Researcher: Which surface of the target, a DUF3168 domain-containing protein from Streptosporangiaceae, is this nanobody to cover?

The target sequence is MTPLPSRPLVDALLASWRAAVPDTLKIHDAQASPDAEPPYAVAYFDTGMKSGFHRDLTNDGPNELRYQITSVGATRDQAAWVADKMAAAVLGTVATVSGRRVWPAIEEGSQPVRREDDGTALFFATAQYLTRSDPT

The starting nanobody is QVKLQESGGGLVQPGGSLRLSCASSVPISSLNKMGWYRQAPGKQRELVAGIFDKGTTLYADSVKGRFTISRDDAKNTVFLQMNSLTTEDTAVYYCNADWTRGGAFYDYWGQGTQVTVSS

Co-folded model of the target and the binder:
């Protein structure tokens, strides 16, 4: 059985999350510019692209979309605020996709805020989620 | 830098069991995901099992129901219990960890432990 395409679900998830967070919190789809200014979040979806998070996962059954949210702030408190808003948006909304039943997201992992150790003054937190969907 | 050390491989008869361990040099609660991959001679490395920070697990179809991945955060160790082994399970088993630093993903690998299933 061919898996359902991921792009419609990815687009719907991003739209739901963007509607659920303050306008000042930008959500990037894996392409945040090097110059992006906090606060922001980056979503990394496992869509079969060659960039590496979850690229080893395969699904021949019901569609399982795994992704990471990296929440970024200029301070520890700002990064924590981004992480809280993103967790609320991801776990608290259910996307609508034509022809699919979409279940609420499941949090698979969550790591605490930590400072970037590459010389920047940024803080970040990470969390991993799963969203299932089936054809209707 | 994350260092991973596997142990528990060896020779076992078909139908037998082995338990692999992977000790981490950092708290495994700080890692995104840990897992086991294997590579048989002449084949590509394949995912066997994975476990996330909050305990969600995933398995390759070929091992579902026979293998169980688990973690012990206090020991910084991930385990793979392998039951009902067959000759098709013969491979080098590698521990893997997925870690985010600076928003980027890093994979860390152990050196591997040989599992041989033969009569």
């Amino acid at each position: 059985m061919t898996p359902l395409p991921s792009r419609p679900l990815v687009d719907a998830l991003l739209a739901s999350w963007r509607a659920a967070v303050p306008d000042t919190l930008k959500i990037h789809d894996a392409q945040a510019s090097p110059d992006a200014e906090p606060p922001y979040a980056v979503a990394y979806f496992d869509t079969g692209m060659k960039s590496g998070f979850h690229r080893d996962l395969t699904n021949d059954g019901p569609n399982e979309l795994r992704y990471q949210i990296t929440s970024v702030g200029a301070t520890r408190d700002q990064a924590a605020w981004v992480a809280d808003k993103m967790a609320a948006a991801v776990l608290g909304t259910v996307a609508t996709v034509s022809g699919r039943r979409v279940w609420p997201a499941i949090e698979e992992g969550s790591q605490p805020v930590r400072r970037e150790d590459d010389g920047t003054a940024l803080f970040f937190a990470t969390a991993q989620y799963l969203t299932r969907s089936d054809p209707t | 830098q994350v260092k991973l050390q596997e142990s528990g491989g060896g020779l076992v008869q078909p139908g037998g069991s082995l338990r692999l361990s992977c000790a981490s040099s950092v708290p495994i609660s700080s890692l995104n995901k840990m897992g086991w991959y294997r590579q048989a001679p002449g084949k590509q490395r394949e995912l066997v099992a994975g476990i996330f920070d909050k305990g969600t697990t995933l398995y390759a179809d070929s091992v579902k129901g026979r293998f169980t991945i688990s973690r012990d955060d206090a020991k910084n160790t991930v385990f793979l219990q392998m039951n009902s082994l067959t000759t098709e399970d013969t491979a080098v088993y590698y521990c893997n960890a997925d870690w985010t630093r600076g928003g980027a993903f890093y994979d860390y690998w152990g050196q591997g432990t040989q599992v041989t299933v033969s009569s």

Modeller: A patch of strands and neighbouring loops, where polar and charged side chains mix with a few aromatic ones. All structures and outcomes here are computed, and none is confirmed by experiment. Numbering is sequential along each chain, with no antibody scheme. Each variant is compared with the parent, the best design so far.

Researcher: Describe what L58→F, in the binder's CDR2, does to predicted affinity.

Modeller: Predicted affinity falls, so L58 stays. Neither the parent nor the variant has a reliable placement on the target, so contacts cannot explain the drop.

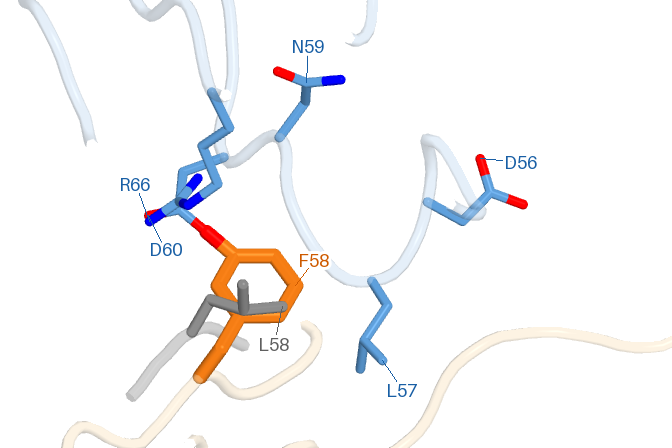
L58→F, with the old side chain gray, the new one orange and target residues, including L57, D60 and R66, blue. Each close-up shows one of several predicted models, with close polar atoms joined by dashes; the text follows the consensus of the predictions, so the two can differ.

Researcher: Is N32→Q, in CDR1, harmful or helpful?

Modeller: Harmful, by prediction, and N32 remains. Glutamine carries the same amide on a longer arm, but with both complexes uncertain, the cause is unclear.

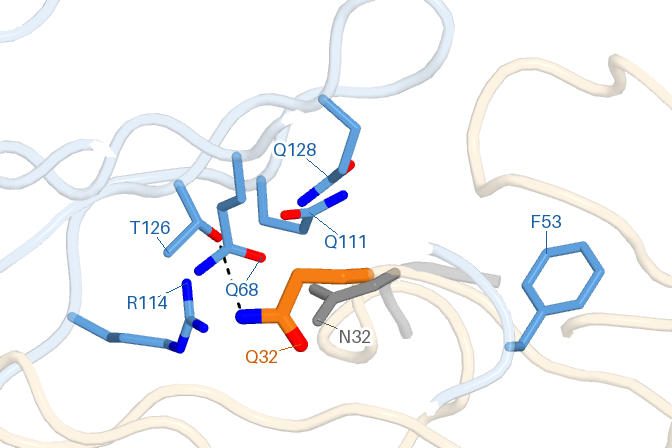
N32→Q, shown with target Q68, T126 and Q128.

Researcher: Is T56→S, in CDR2, likely to hurt the interaction?

Modeller: No, it is predicted to help, and this variant becomes the parent. The binder now adopts a credible pose, with S56 against target E108. Serine keeps threonine's hydroxyl without its methyl group, which may let the loop settle closer to that strand.

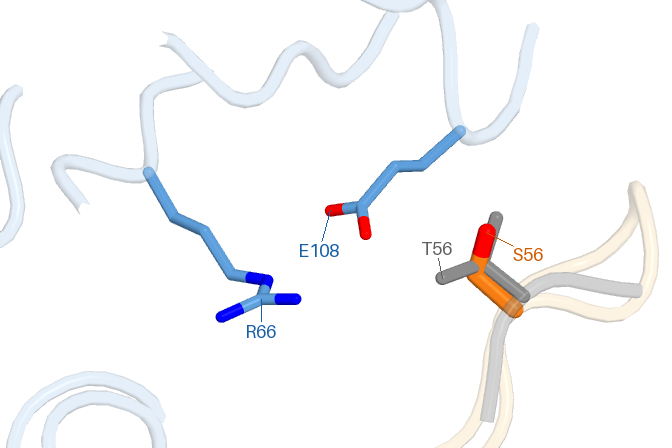
T56→S, shown with target R66 and E108.

Researcher: Would you expect the L58→Q variant to bind less well than the parent?

Modeller: Yes, much weaker binding is expected, so leucine stays. In this parent L58 rests against target R66, whereas the variant cannot be placed reliably. Arginine has a hydrocarbon stem beneath its charged tip, which plausibly suits leucine better than a polar amide.

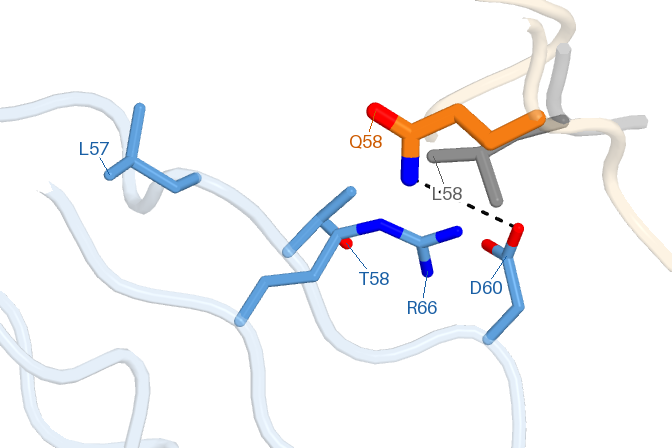
L58→Q, shown with target L57, D60 and R66.

Researcher: What happens to predicted affinity with K33→Y in CDR1 and S56→N together?

Modeller: It falls sharply, and neither change is kept. The parent's K33 has no consistent target partner, while S56 meets target E108; the variant's pose is uncertain. Asparagine may crowd a spot where serine already outdoes threonine, but the bulky tyrosine could equally be responsible.

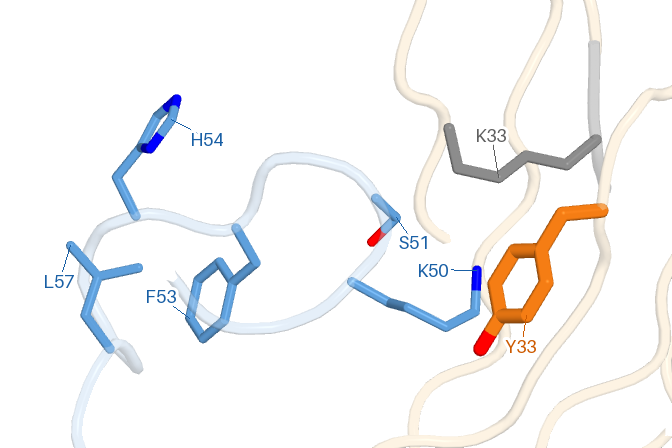
K33→Y, shown with target K50, S51 and F53.

Researcher: Is pairing F52→L in CDR2 with T100→Q in CDR3 harmful or helpful?

Modeller: Very harmful, the predictions suggest, so the parent stands. Its F52 lies against target R66, E108 and Q128, while T100 hydrogen-bonds to target Q68 and touches T126. The variant has no dependable pose. Losing the broad ring or lengthening the polar side chain could each spoil the fit, and their effects cannot be separated here.

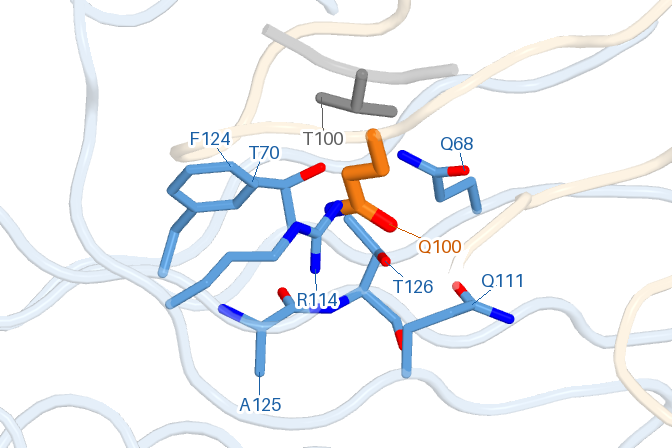
T100→Q, with the variant laid onto the parent's pose, beside target Q68, F124 and T126.

Researcher: Is F52→N alone likely to hurt the interaction?

Modeller: Yes, it is predicted to hurt badly, and F52 is retained. Without the ring that spans target R66, E108 and Q128, no clear pose emerges. This change isolates the position, and suggests that a small amide cannot replace a flat, nonpolar face against those long side chains.

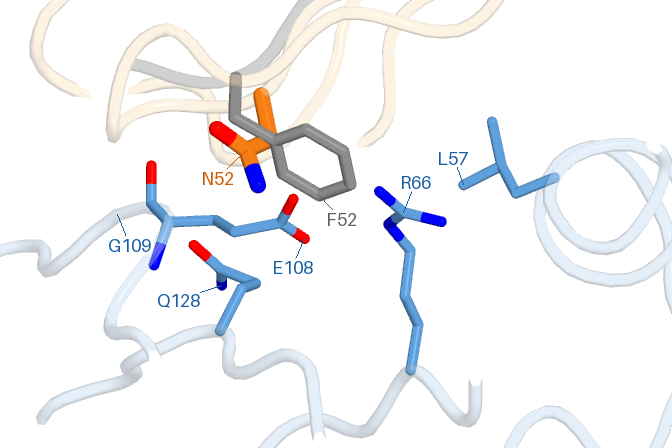
F52→N, with the variant laid onto the parent's pose, beside target R66, E108 and Q128.

Researcher: Would you anticipate weaker binding from F105→E, in CDR3?

Modeller: Yes, far weaker binding is anticipated, so F105 stays. Its ring sits against target Y44 and Q68, while the glutamate variant has no trustworthy placement. Glutamate probably gives up aromatic packing and brings a charge that is costly to shield from water.

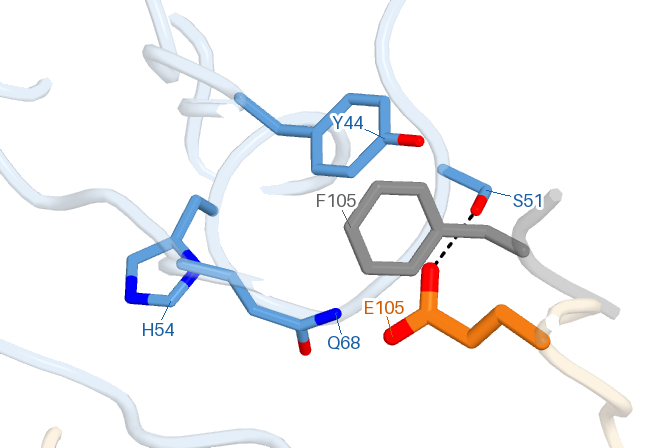
F105→E, shown with target Y44, S51 and Q68.

Researcher: How does predicted affinity respond to L31→F, in CDR1?

Modeller: It rises, and F31 joins S56 in the new parent. L31 only grazes target Q111, whereas F31 hydrogen-bonds to it through the binder's backbone. Binder N32 also gains a hydrogen bond to target Q128. Since the ring makes neither bond, it may work indirectly, by shaping CDR1.

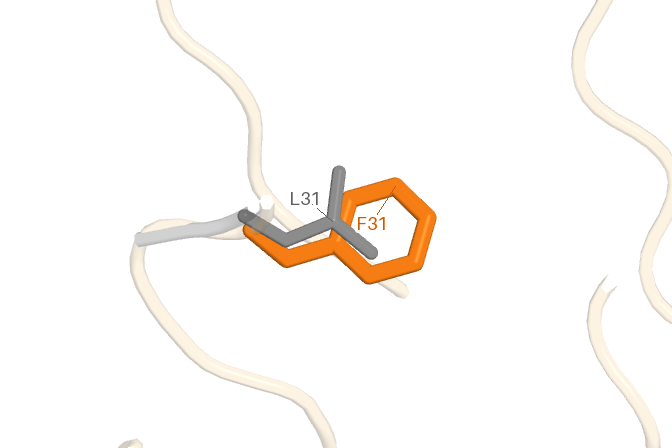
L31→F, with no target residue close enough to be drawn.

Researcher: Does G102→S, in CDR3, help or harm?

Modeller: It harms predicted binding greatly, so glycine stays. The backbone hydrogen bond to target E116 survives, and serine adds its own bond to E116, but binder F31 loses its backbone bond to target Q111. Glycine may permit a loop shape that serine strains. An added hydrogen bond need not pay for a disturbance elsewhere.

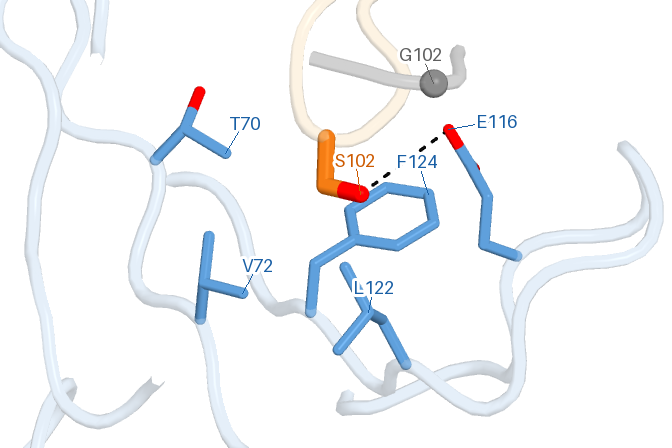
G102→S, with the parent laid onto the variant's pose, beside target E116, L122 and F124.

Researcher: Is L58→M likely to weaken the interaction?

Modeller: No, predicted binding stays about the same, and the parent keeps leucine. Methionine also lies against target R66, although the pose shifts. Given the poorer results with glutamine and, in the starting design, phenylalanine, this position seems to prefer a nonpolar side chain without a ring.

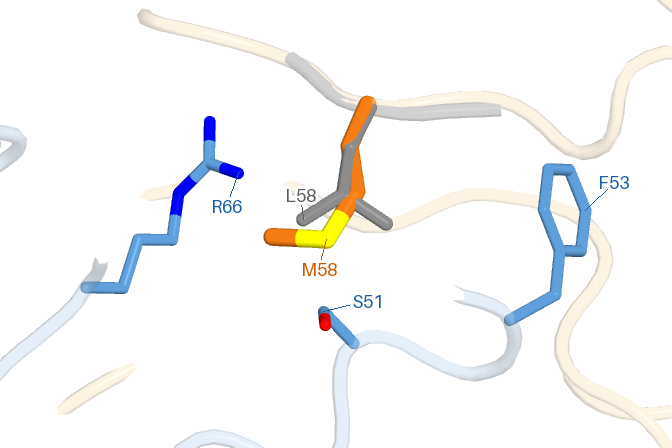
L58→M, shown with target S51, F53 and R66.

Researcher: Would you expect a variant with F31→V and T100→I to bind less well than the parent?

Modeller: Yes, much poorer binding is expected, and both changes are dropped. The parent's F31 bonds to target Q111. Its T100 hydrogen-bonds to target Q68, bonds through its backbone to R114, and nestles against F124 and T126. The variant's pose is unresolved. Isoleucine lacks threonine's hydroxyl, and valine may support CDR1 less well, but either could account for the loss.

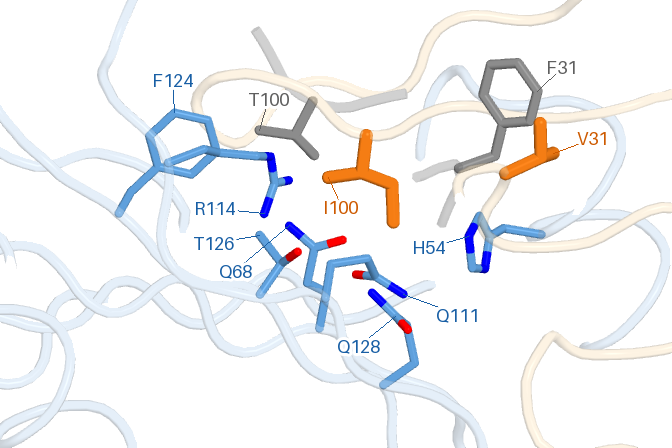
T100→I and F31→V, shown with target Q68, Q111, R114 and T126.

Researcher: Describe the effect of K54→N, in CDR2, on predicted affinity.

Modeller: It drops steeply, so K54 remains. The lysine lies along target E107, E108 and G109, and its backbone hydrogen-bonds to that of E108. The variant finds no convincing pose. Asparagine could in principle make the same backbone bond, so the loss probably reflects lysine's reach or its positive charge beside the glutamates.

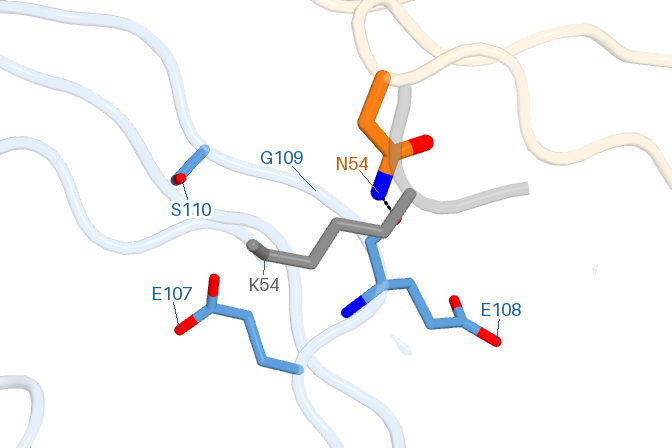
K54→N, shown with target E107, E108, G109 and S110.

Researcher: Are D53→N, in CDR2, and T100→N together harmful or helpful?

Modeller: Strongly harmful in the prediction, leaving the parent unchanged. Its D53 touches target G109 and hydrogen-bonds to the backbone of S110, while T100 engages target Q68, R114, F124 and T126. The variant is too uncertain in placement to show what survives. Every variant replacing T100 fares badly, but each carries another change, so threonine's importance remains an inference.

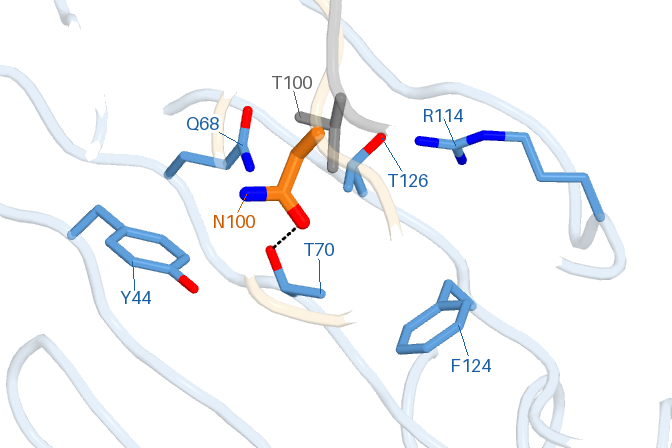
T100→N, shown with target Q68, R114, F124 and T126.

Researcher: Is combining S30→Y, in CDR1, with D53→S likely to hurt?

Modeller: No, it should improve predicted binding, and both changes are kept. S30 only brushes target Q111, whereas Y30 lies against target P112 and R114. S53 preserves the hydrogen bond to the backbone of target S110 but gives up the G109 contact. Binder N32 gains a hydrogen bond to target T126 and loses its packing against Q128. Proline and arginine offer good surfaces for a ring, and removing a negative charge near target E107 and E108 may also help, but neither change can be credited alone.

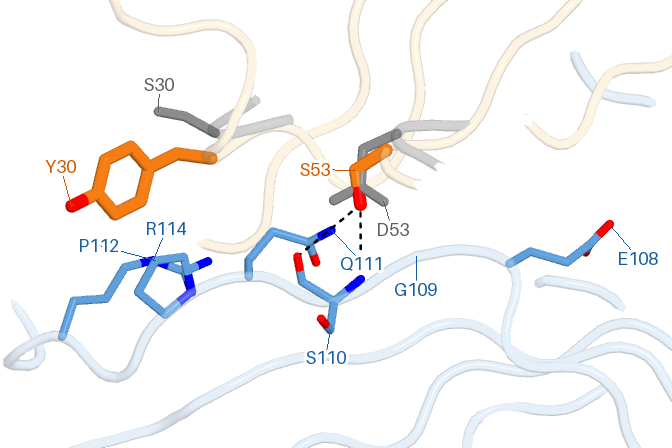
D53→S and S30→Y, shown with target G109, S110, P112 and R114.

Researcher: Which design ranks highest overall?

Modeller: The one carrying S30→Y, L31→F, D53→S and T56→S. Its interface is confidently modelled, and its predicted binding is far better than the starting nanobody's.

Its sequence is QVKLQESGGGLVQPGGSLRLSCASSVPISYFNKMGWYRQAPGKQRELVAGIFSKGSTLYADSVKGRFTISRDDAKNTVFLQMNSLTTEDTAVYYCNADWTRGGAFYDYWGQGTQVTVSS

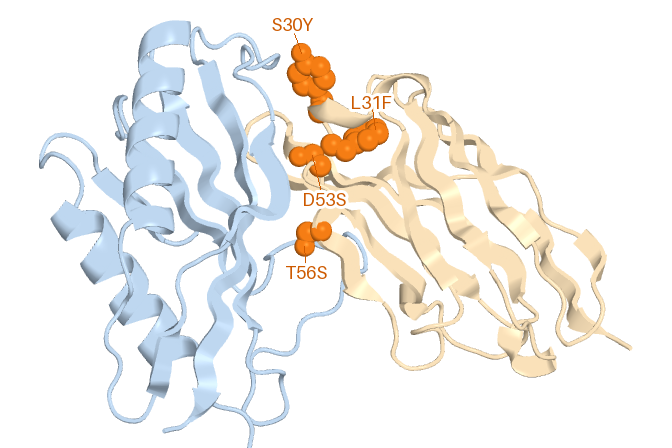
The whole final complex, with the target pale blue, the binder pale orange and side chains that differ from the start as orange spheres.

Researcher: What does this target want from a binder?

Modeller: In CDR2, the predictions favor an aromatic F52 against target R66, E108 and Q128, and a long, positive K54, which in the final design forms a salt bridge with target E107. They favor a small S56, there hydrogen-bonded to target E108, and leucine or methionine at 58 against target R66.

In CDR1, they favor F31, perhaps for loop shape, and the short amide of N32, which bonds to target Q68, T126 and Q128. Y30 is supported only together with CDR2's S53. In CDR3, they favor glycine at 102, an aromatic F105 against target Y44 and Q68 and, less certainly, T100 with its hydroxyl.

They argue against trading the rings at binder positions 52 and 105 for polar groups, shortening K54 to a neutral amide, lengthening N32, putting glutamine or phenylalanine at 58, or replacing G102 with serine, even though that adds a hydrogen bond.